The target is a YtkA-like domain-containing protein from Geomicrobium, possibly a single domain of it: MKRRMLIFVGASFLLSACNSNQEEQELTLSTEPINVEVLNDTTATLDEEWTLQVEVTQEDEPVEDANEVIIEVWTEGNKENSAMIPAEHSADGIYEAELAFQEKDTTYSIQPHVTARGMHSMPVHEVEVTDE

The starting design is an 84-residue minibinder: MTLEEILRRMAEIAKDSPRGRLAFRWFAEPARYIFRAPPNASAETKAEVLRLQFDKFLEYADPDPEKAAEFSRYFERLIELLRQ

The predicted pose of the binder on its target:
């Protein structure tokens, strides 16, 4: 109900509607590796659904402009039949995709393939799926 | 030889396997980025980053030794091109 304070549009709307989130098309090159980390747990239950969250940073700063983030997912022994699922940037260098764990008694491997800043990084995150 | 000509020849080698074809895309895009250069990047810096990407490409593609040697010869041409 405090919408009246939010209606003011303009540079001083709301304290700050400082939208300094401009994405500029800027090329940078550093020798520091990009860092890619899956934030989700290493266990899941059968039929659980995840919003997979992959954090991409370089020199401890978020990388919000990855050229591509593709999630490779397979079950143990089946990498040749992996699924490839695109992920989209959400905020603060976190890229998201939806997953579901529909096989039990196996380990899922989740490998984000991140292309950014002239680099490719692809760490593997393992998830053990258990019954309820 | 231009960057794109070298990349095309490497792509022809890589397409013989699904892993190679996919991994090459993950190398080629970084290579193009590196060649377009941020303003302050030296040829030495570009070469260092490019080699890291090439090593990752070989690791994922896991080509047989003959193909690995062929890729490496083209990679050396990329390095020579960077240093012109």
């Amino acid at each position: 109900m405090k919408r009246r304070m939010l209606i003011f549009v303009g540079a001083s709307f709301l304290l700050s509607a400082c939208n300094s989130n401009q994405e500029e098309q800027e090329l940078t090159l550093s020798t520091e590796p990009i860092n890619v980390e899956v934030l989700n747990d290493t266990t899941a239950t059968l039929d659980e659904e995840w919003t997979l969250q992959v954090e991409v940073t370089q020199e401890d700063e978020p990388v919000e402009d990855a050229n591509e983030v593709i999630i490779e997912v397979w079950t143990e022994g089946n990498k040749e039949n992996s699924a490839m699922i695109p992920a989209e940037h959400s905020a603060d260098g976190i890229y998201e995709a939806e997953l579901a764990f529909q096989e039990k008694d196996t380990t899922y491997s989740i490998q984000p393939h991140v292309t950014a800043r002239g680099m490719h990084s692809m760490p593997v995150h393992e998830v053990e799926v258990t019954d309820e | 030889m231009t960057l794109e000509e070298i990349l095309r020849r490497m792509a022809e080698i890589a397409k013989d396997s699904p892993r190679g074809r996919l991994a090459f895309r993950w190398f080629a895009e970084p290579a193009r980025y590196i060649f377009r250069a941020p303003p302050n990047a030296s040829a030495e810096t570009k070469a260092e980053v490019l080699r890291l990407q090439f090593d990752k490409f070989l690791e994922y593609a896991d080509p047989d030794p003959e193909k690995a040697a062929e890729f490496s010869r083209y990679f050396e041409r990329l390095i020579e091109l960077l240093r012109q």

The site combines strands and loops of the target. The strands present Asn67, Glu68, Ile70, Glu72, Met84, His113, Thr115, Met119 and His120, while the loops supply Leu27 through Thr31, Lys79, Glu80, Ser82, Arg117, Gly118 and Met122. The binder meets this surface with its second and third helices and the loop between them. None of these binders has been made or tested, so every structure and outcome is a computed prediction.

The first mutant changes the binder's tyrosine 33 to asparagine and glutamine 53 to tyrosine. Tyr33, in helix 2, lies against target residues 27 to 29, Arg117 and Gly118, and hydrogen-bonds to the Thr28 backbone. Gln53, in helix 3, touches the target's Gly118 and Met119 and bonds to the His120 backbone. Predicted binding is far weaker than for the starting design, which stays. No reliable pose emerges; losing a ring at one position or crowding the other could each be responsible.

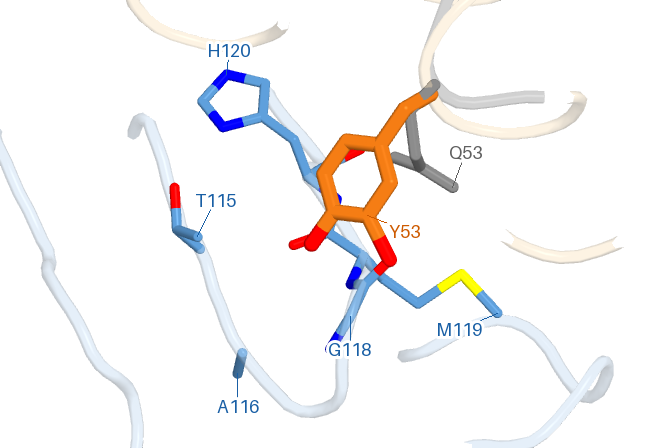
Glutamine 53 to tyrosine near target Gly118, Met119 and His120, with the old side chain gray, the new one orange and target residues blue. Each close-up shows one of several predicted models, with close polar atoms joined by dashes; some don't hold up in repeat predictions, and the text doesn't count them.

Next, lysine 56 to asparagine accompanies tyrosine 60 to asparagine, both in helix 3. Lys56 rests on the target's His120, while Tyr60 hydrogen-bonds to Glu72 and touches His113 and Met122. Predicted affinity falls, and the starting design is kept. Asn56 bonds to the His120 backbone, but Asn60 retains only Met122, probably being too short to reach Tyr60's other partners.

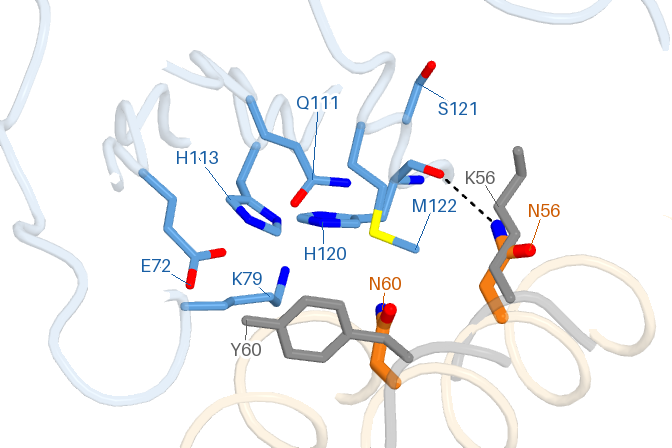
Lysine 56 to asparagine and tyrosine 60 to asparagine, with target Glu72, His113, His120 and Met122.

In helix 2, leucine 22 to phenylalanine is paired with glutamate 29 to isoleucine. The old residues touch the target's Met84 and Thr115, respectively. The pair is predicted to be advantageous, and this becomes the best design so far. Both contacts survive, with Phe22 adding Ile70 and Ile29 adding Asn67. Broader nonpolar packing may help, as may removing a negative charge near the target's Glu68, but the credit cannot be divided.

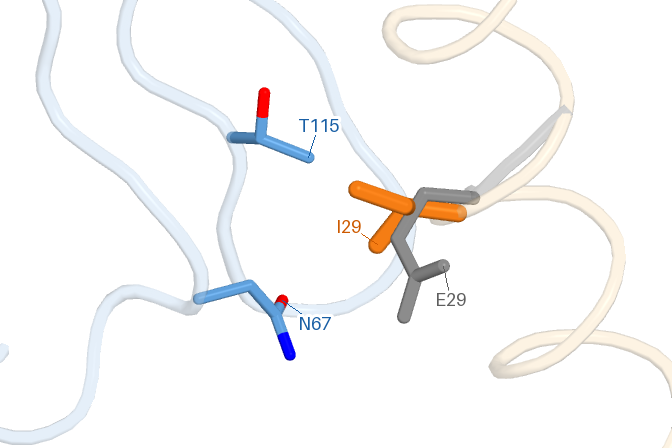
Glutamate 29 to isoleucine beside target Asn67 and Thr115.

Isoleucine 34 to threonine alters a helix 2 residue that leans on the target's Leu29. The mutation is predicted to weaken binding relative to the best design so far and is dropped. Thr34 only grazes Leu29 and Gly118, suggesting that a smaller, more polar side chain covers the leucine poorly.

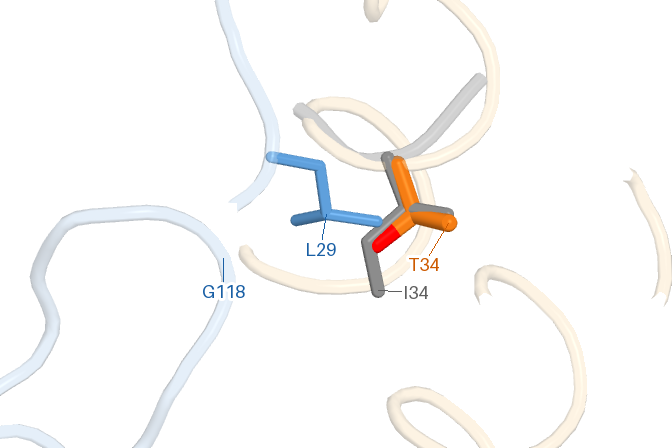
Isoleucine 34 to threonine beside target Leu29 and Gly118.

Glutamine 53 to threonine shortens the residue that touches the target's Gly118 and Met119 and bonds to the His120 backbone. This is predicted to be tolerated, with little change, so Gln53 stays. Thr53 bonds to the Gly118 backbone instead, and several contacts shift elsewhere. One polar link to the target's main chain can apparently stand in for another.

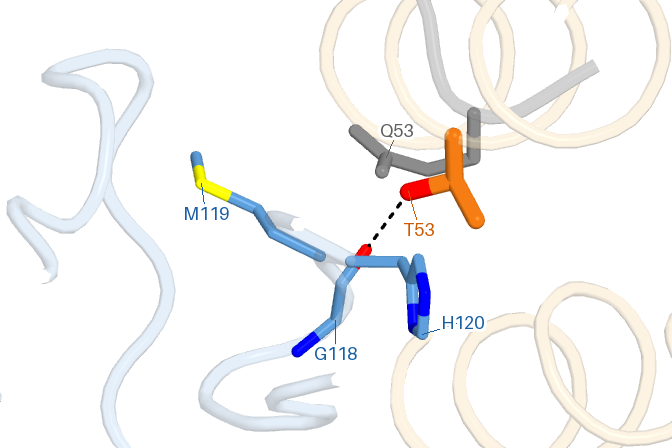
Glutamine 53 to threonine, with target Gly118, Met119 and His120.

Lysine 56 to proline replaces a residue that, in the best design so far, hydrogen-bonds to the backbone of target His120. Predicted affinity decreases sharply, and the mutant is set aside. Pro56 makes no lasting contact, and the binder's Phe22 leaves Ile70. Proline lacks the backbone amide hydrogen that a helix needs, so distortion of helix 3 probably adds to the loss.

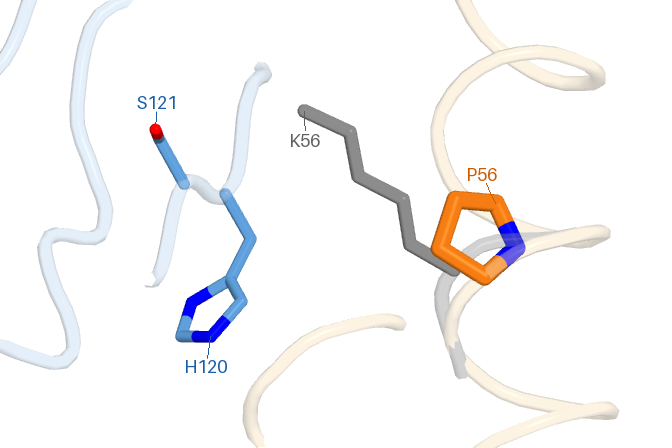
Lysine 56 to proline near target His120 and Ser121.

The following mutant combines arginine 19 to methionine with glutamine 53 to leucine. Arg19, in helix 2, forms a salt bridge with the target's Glu72 while sitting near the like-charged Lys79; Gln53 touches Gly118 and Met119 and bonds to the His120 backbone. The combination is predicted to be severely damaging and is discarded. It yields no dependable pose. Neither new side chain can maintain the old polar link, a plausible cause, though either mutation could dominate.

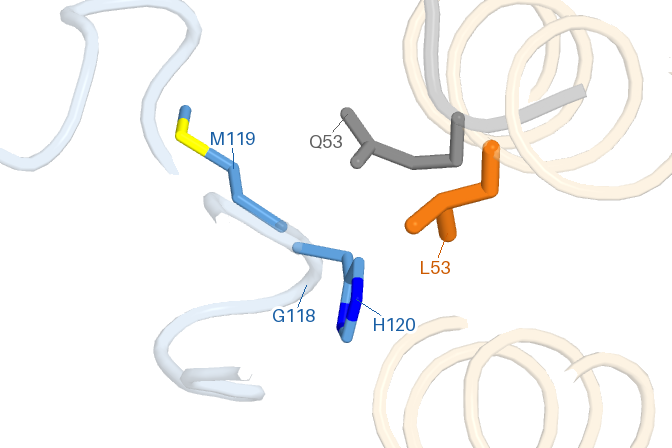
Glutamine 53 to leucine, with target Gly118, Met119 and His120.

Two helix 3 mutations come together in lysine 46 to tyrosine and lysine 56 to serine. Lys46 only brushes the target's Leu29, and Lys56 bonds to the His120 backbone. Predicted binding is weaker, so neither is kept. Tyr46 settles against Leu29 and Thr31, but Ser56 merely skims Met122, and the binder's Tyr33 loses its packing with Leu27 and Thr28. The new ring may rearrange this loop contact at a cost, or serine may simply lack reach.

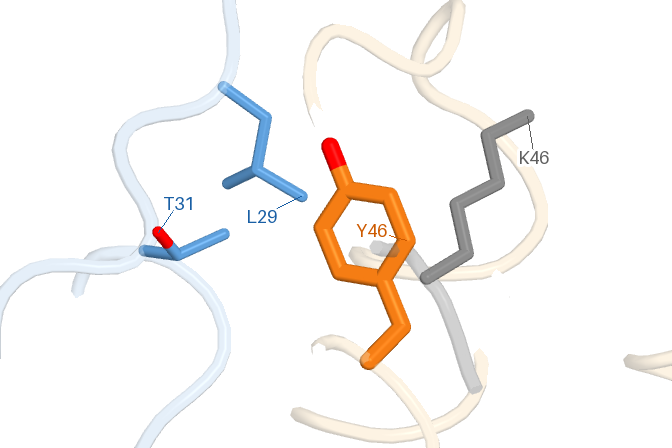
Lysine 46 to tyrosine beside target Leu29 and Thr31.

Tyrosine 33 to methionine, made alone, replaces the ring that spans the target's Leu27 to Leu29 and its Arg117 and Gly118. Predicted affinity falls steeply, and Tyr33 remains. Met33 holds only Arg117 and Gly118, with no hydrogen bond to the Thr28 backbone. Tyrosine's broad ring and hydroxyl seem to tie the two loops to the binder, which may also explain the earlier mutant containing Asn33.

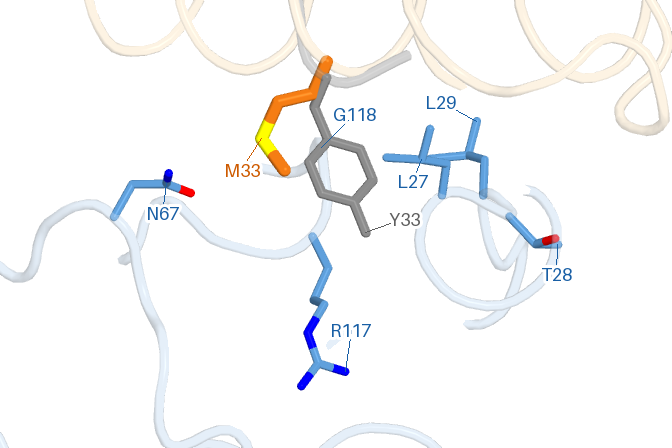
Tyrosine 33 to methionine among target Leu27, Thr28, Leu29, Arg117 and Gly118.

Isoleucine 29 to lysine comes with tyrosine 60 to tryptophan. Ile29 touches the target's Asn67 and Thr115; Tyr60 bonds to Glu72 and lies against His113 and Met122. Together they are predicted to weaken binding greatly, leaving the best design so far unchanged. Lys29 trades its packing for a salt bridge with Glu68, which loses its hydrogen bond to the binder's Trp26. Trp60 touches His120 and Met122 but misses Glu72. The new charge pair apparently cannot repay these losses.

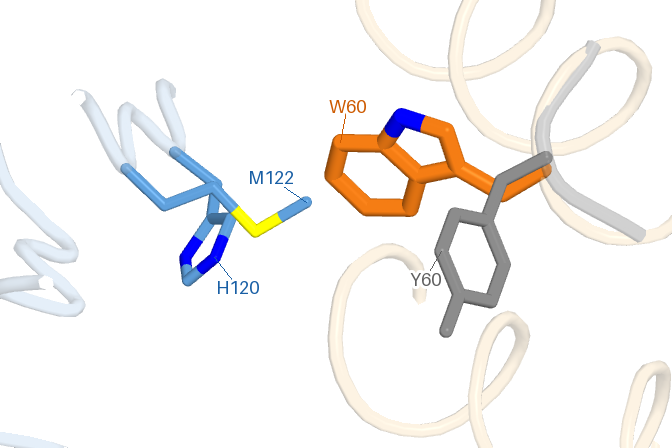
Tyrosine 60 to tryptophan near target His120 and Met122, with the old binder laid onto the new pose.

Tyrosine 60 to tryptophan appears again, now with valine 49 to methionine. Val49, in helix 3, contacts the target's Leu29 and Met119, and Tyr60 has the same partners as before. Predicted affinity decreases, and the pair is not adopted. Met49 keeps only Leu29, while Trp60 retains His113 and Met122 without bonding to Glu72. Every replacement of Tyr60 has lost that bond, which points to its hydroxyl, though none was tried alone.

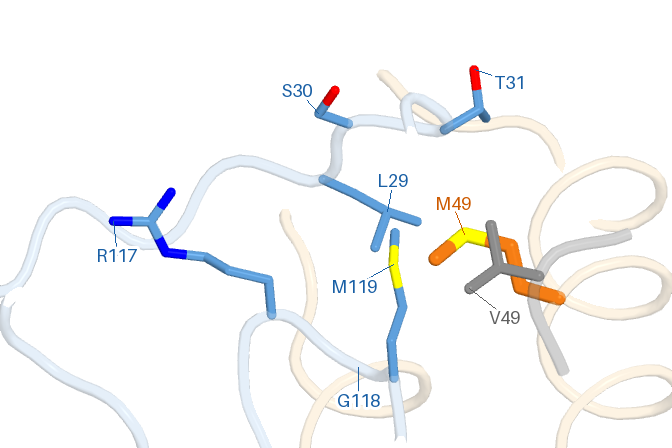
Valine 49 to methionine, with target Leu29, Thr31 and Met119.

Proline 30 to arginine and arginine 36 to glutamate both lie in helix 2. Pro30 sits against the target's Thr115, Gly118 and Met119, and Arg36 against Leu27. Predicted binding is much weaker, and both mutations are dropped. The binder finds no convincing pose. A long, charged side chain may not fit the close approach at position 30, although the charge reversal at 36 could also contribute.

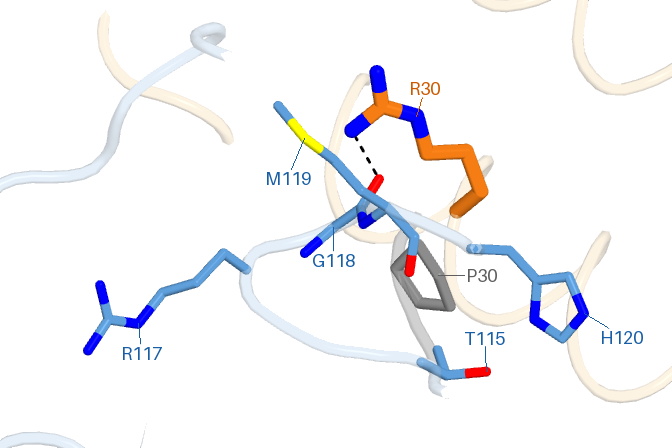
Proline 30 to arginine near target Thr115, Gly118 and Met119.

Another mutant joins arginine 36 to tyrosine with lysine 56 to aspartate, replacing residues that contact the target's Leu27 and the His120 backbone, respectively. It is predicted to be damaging and is not carried forward. Tyr36 has no stable partner, Asp56 scarcely reaches His120, and the binder's Tyr33 loses its packing on Thr28. Aspartate normally cannot donate a hydrogen bond as lysine does, which may be part of the cost.

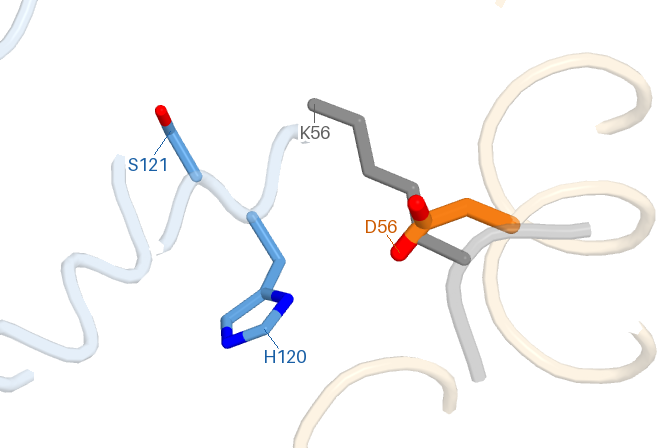
Lysine 56 to aspartate near target His120 and Ser121.

Phenylalanine 57 to leucine changes a helix 3 residue with no persistent target contact. Predicted affinity rises, making this the best design so far. Leu57 also stays clear of the target. The binder's Glu59 gains Met122, while Phe22 loses Ile70 and Lys56 loses its His120 bond, so neither lost contact looks indispensable. These shifts do not explain the gain; altered packing within the binder is one possibility.

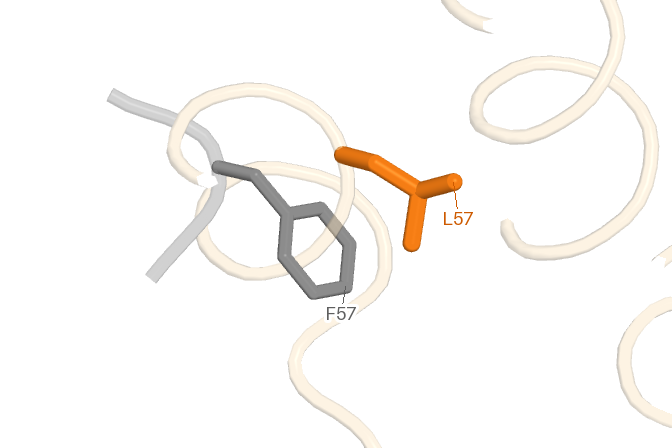
Phenylalanine 57 to leucine, with no target residue close enough to be drawn.

Arginine 19 to tyrosine removes the positive charge that pairs with the target's Glu72 and lies near Lys79. Against the Leu57 design, predicted binding is weaker, so Arg19 is retained. Tyr19 makes no sustained contact. The arginine's attraction to Glu72 probably outweighs its repulsion from Lys79, in keeping with the mutant containing Met19.

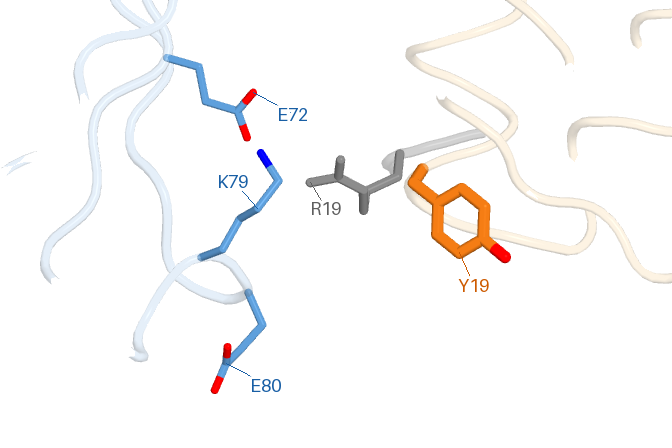
Arginine 19 to tyrosine near target Glu72, Lys79 and Glu80.

Proline 18 to arginine is combined with proline 30 to alanine, both in helix 2. Pro18 has no regular target partner, while Pro30 touches Thr115, Gly118 and Met119. The pair is predicted to strengthen binding and is kept. Arg18 hydrogen-bonds to the backbones of the target's Glu80 and Ser82 and to the Ser82 side chain. Ala30 touches only Gly118, the binder's Phe22 gains Ile70 and His113, and Trp26 trades Glu68 and His113 for Thr115. The new bonds may help, as may a small residue at 30 that suits a helix better than proline; their shares are unknown.

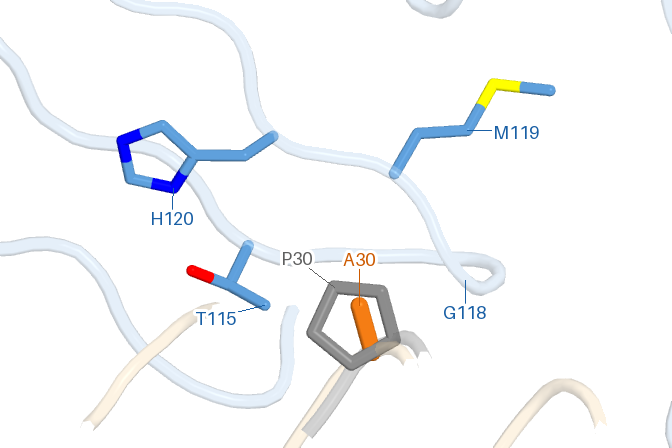
Proline 30 to alanine, with target Thr115, Gly118, Met119 and His120.

This last mutant is the best overall, carrying Arg18, Phe22, Ile29, Ala30 and Leu57. Its modelled interface is confident, and its predicted binding is far stronger than that of the starting design.

The final sequence is: MTLEEILRRMAEIAKDSRRGRFAFRWFAIAARYIFRAPPNASAETKAEVLRLQFDKLLEYADPDPEKAAEFSRYFERLIELLRQ

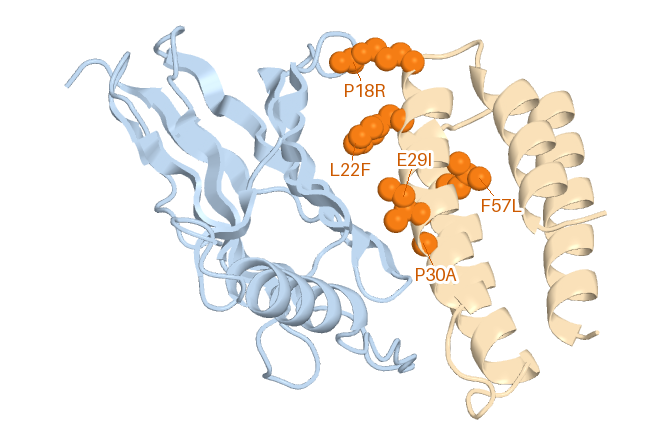
The final complex, with the target pale blue, the binder pale orange and side chains that differ from the start as orange spheres.

Against this target, the predictions favor tyrosine at binder position 33, spanning the loops at Thr28 and Gly118, with nonpolar Ile34 and Val49 nearby. Along the strands they favor Phe22 by Ile70 and Met84, Ile29 by Asn67 and Thr115, and tyrosine at 60 bonding to Glu72, although the evidence for 22, 29, 49 and 60 comes from paired mutations. Trp26 and Arg25 contact His120 and Glu68, respectively, but were never varied.

Position 30 appears to need a small side chain, and position 53 a hydrogen-bonding one such as glutamine or threonine. Arginine is favored at 19 and, alongside Ala30, at 18; lysine is favored at 56, and leucine over phenylalanine at 57, away from the interface. The predictions argue against removing the ring at 33, putting threonine at 34 or proline at 56, and giving up the charge at 19. More tentatively, they disfavor bulk at 30, large or purely nonpolar residues at 53, and trading the packing at 29 for a salt bridge.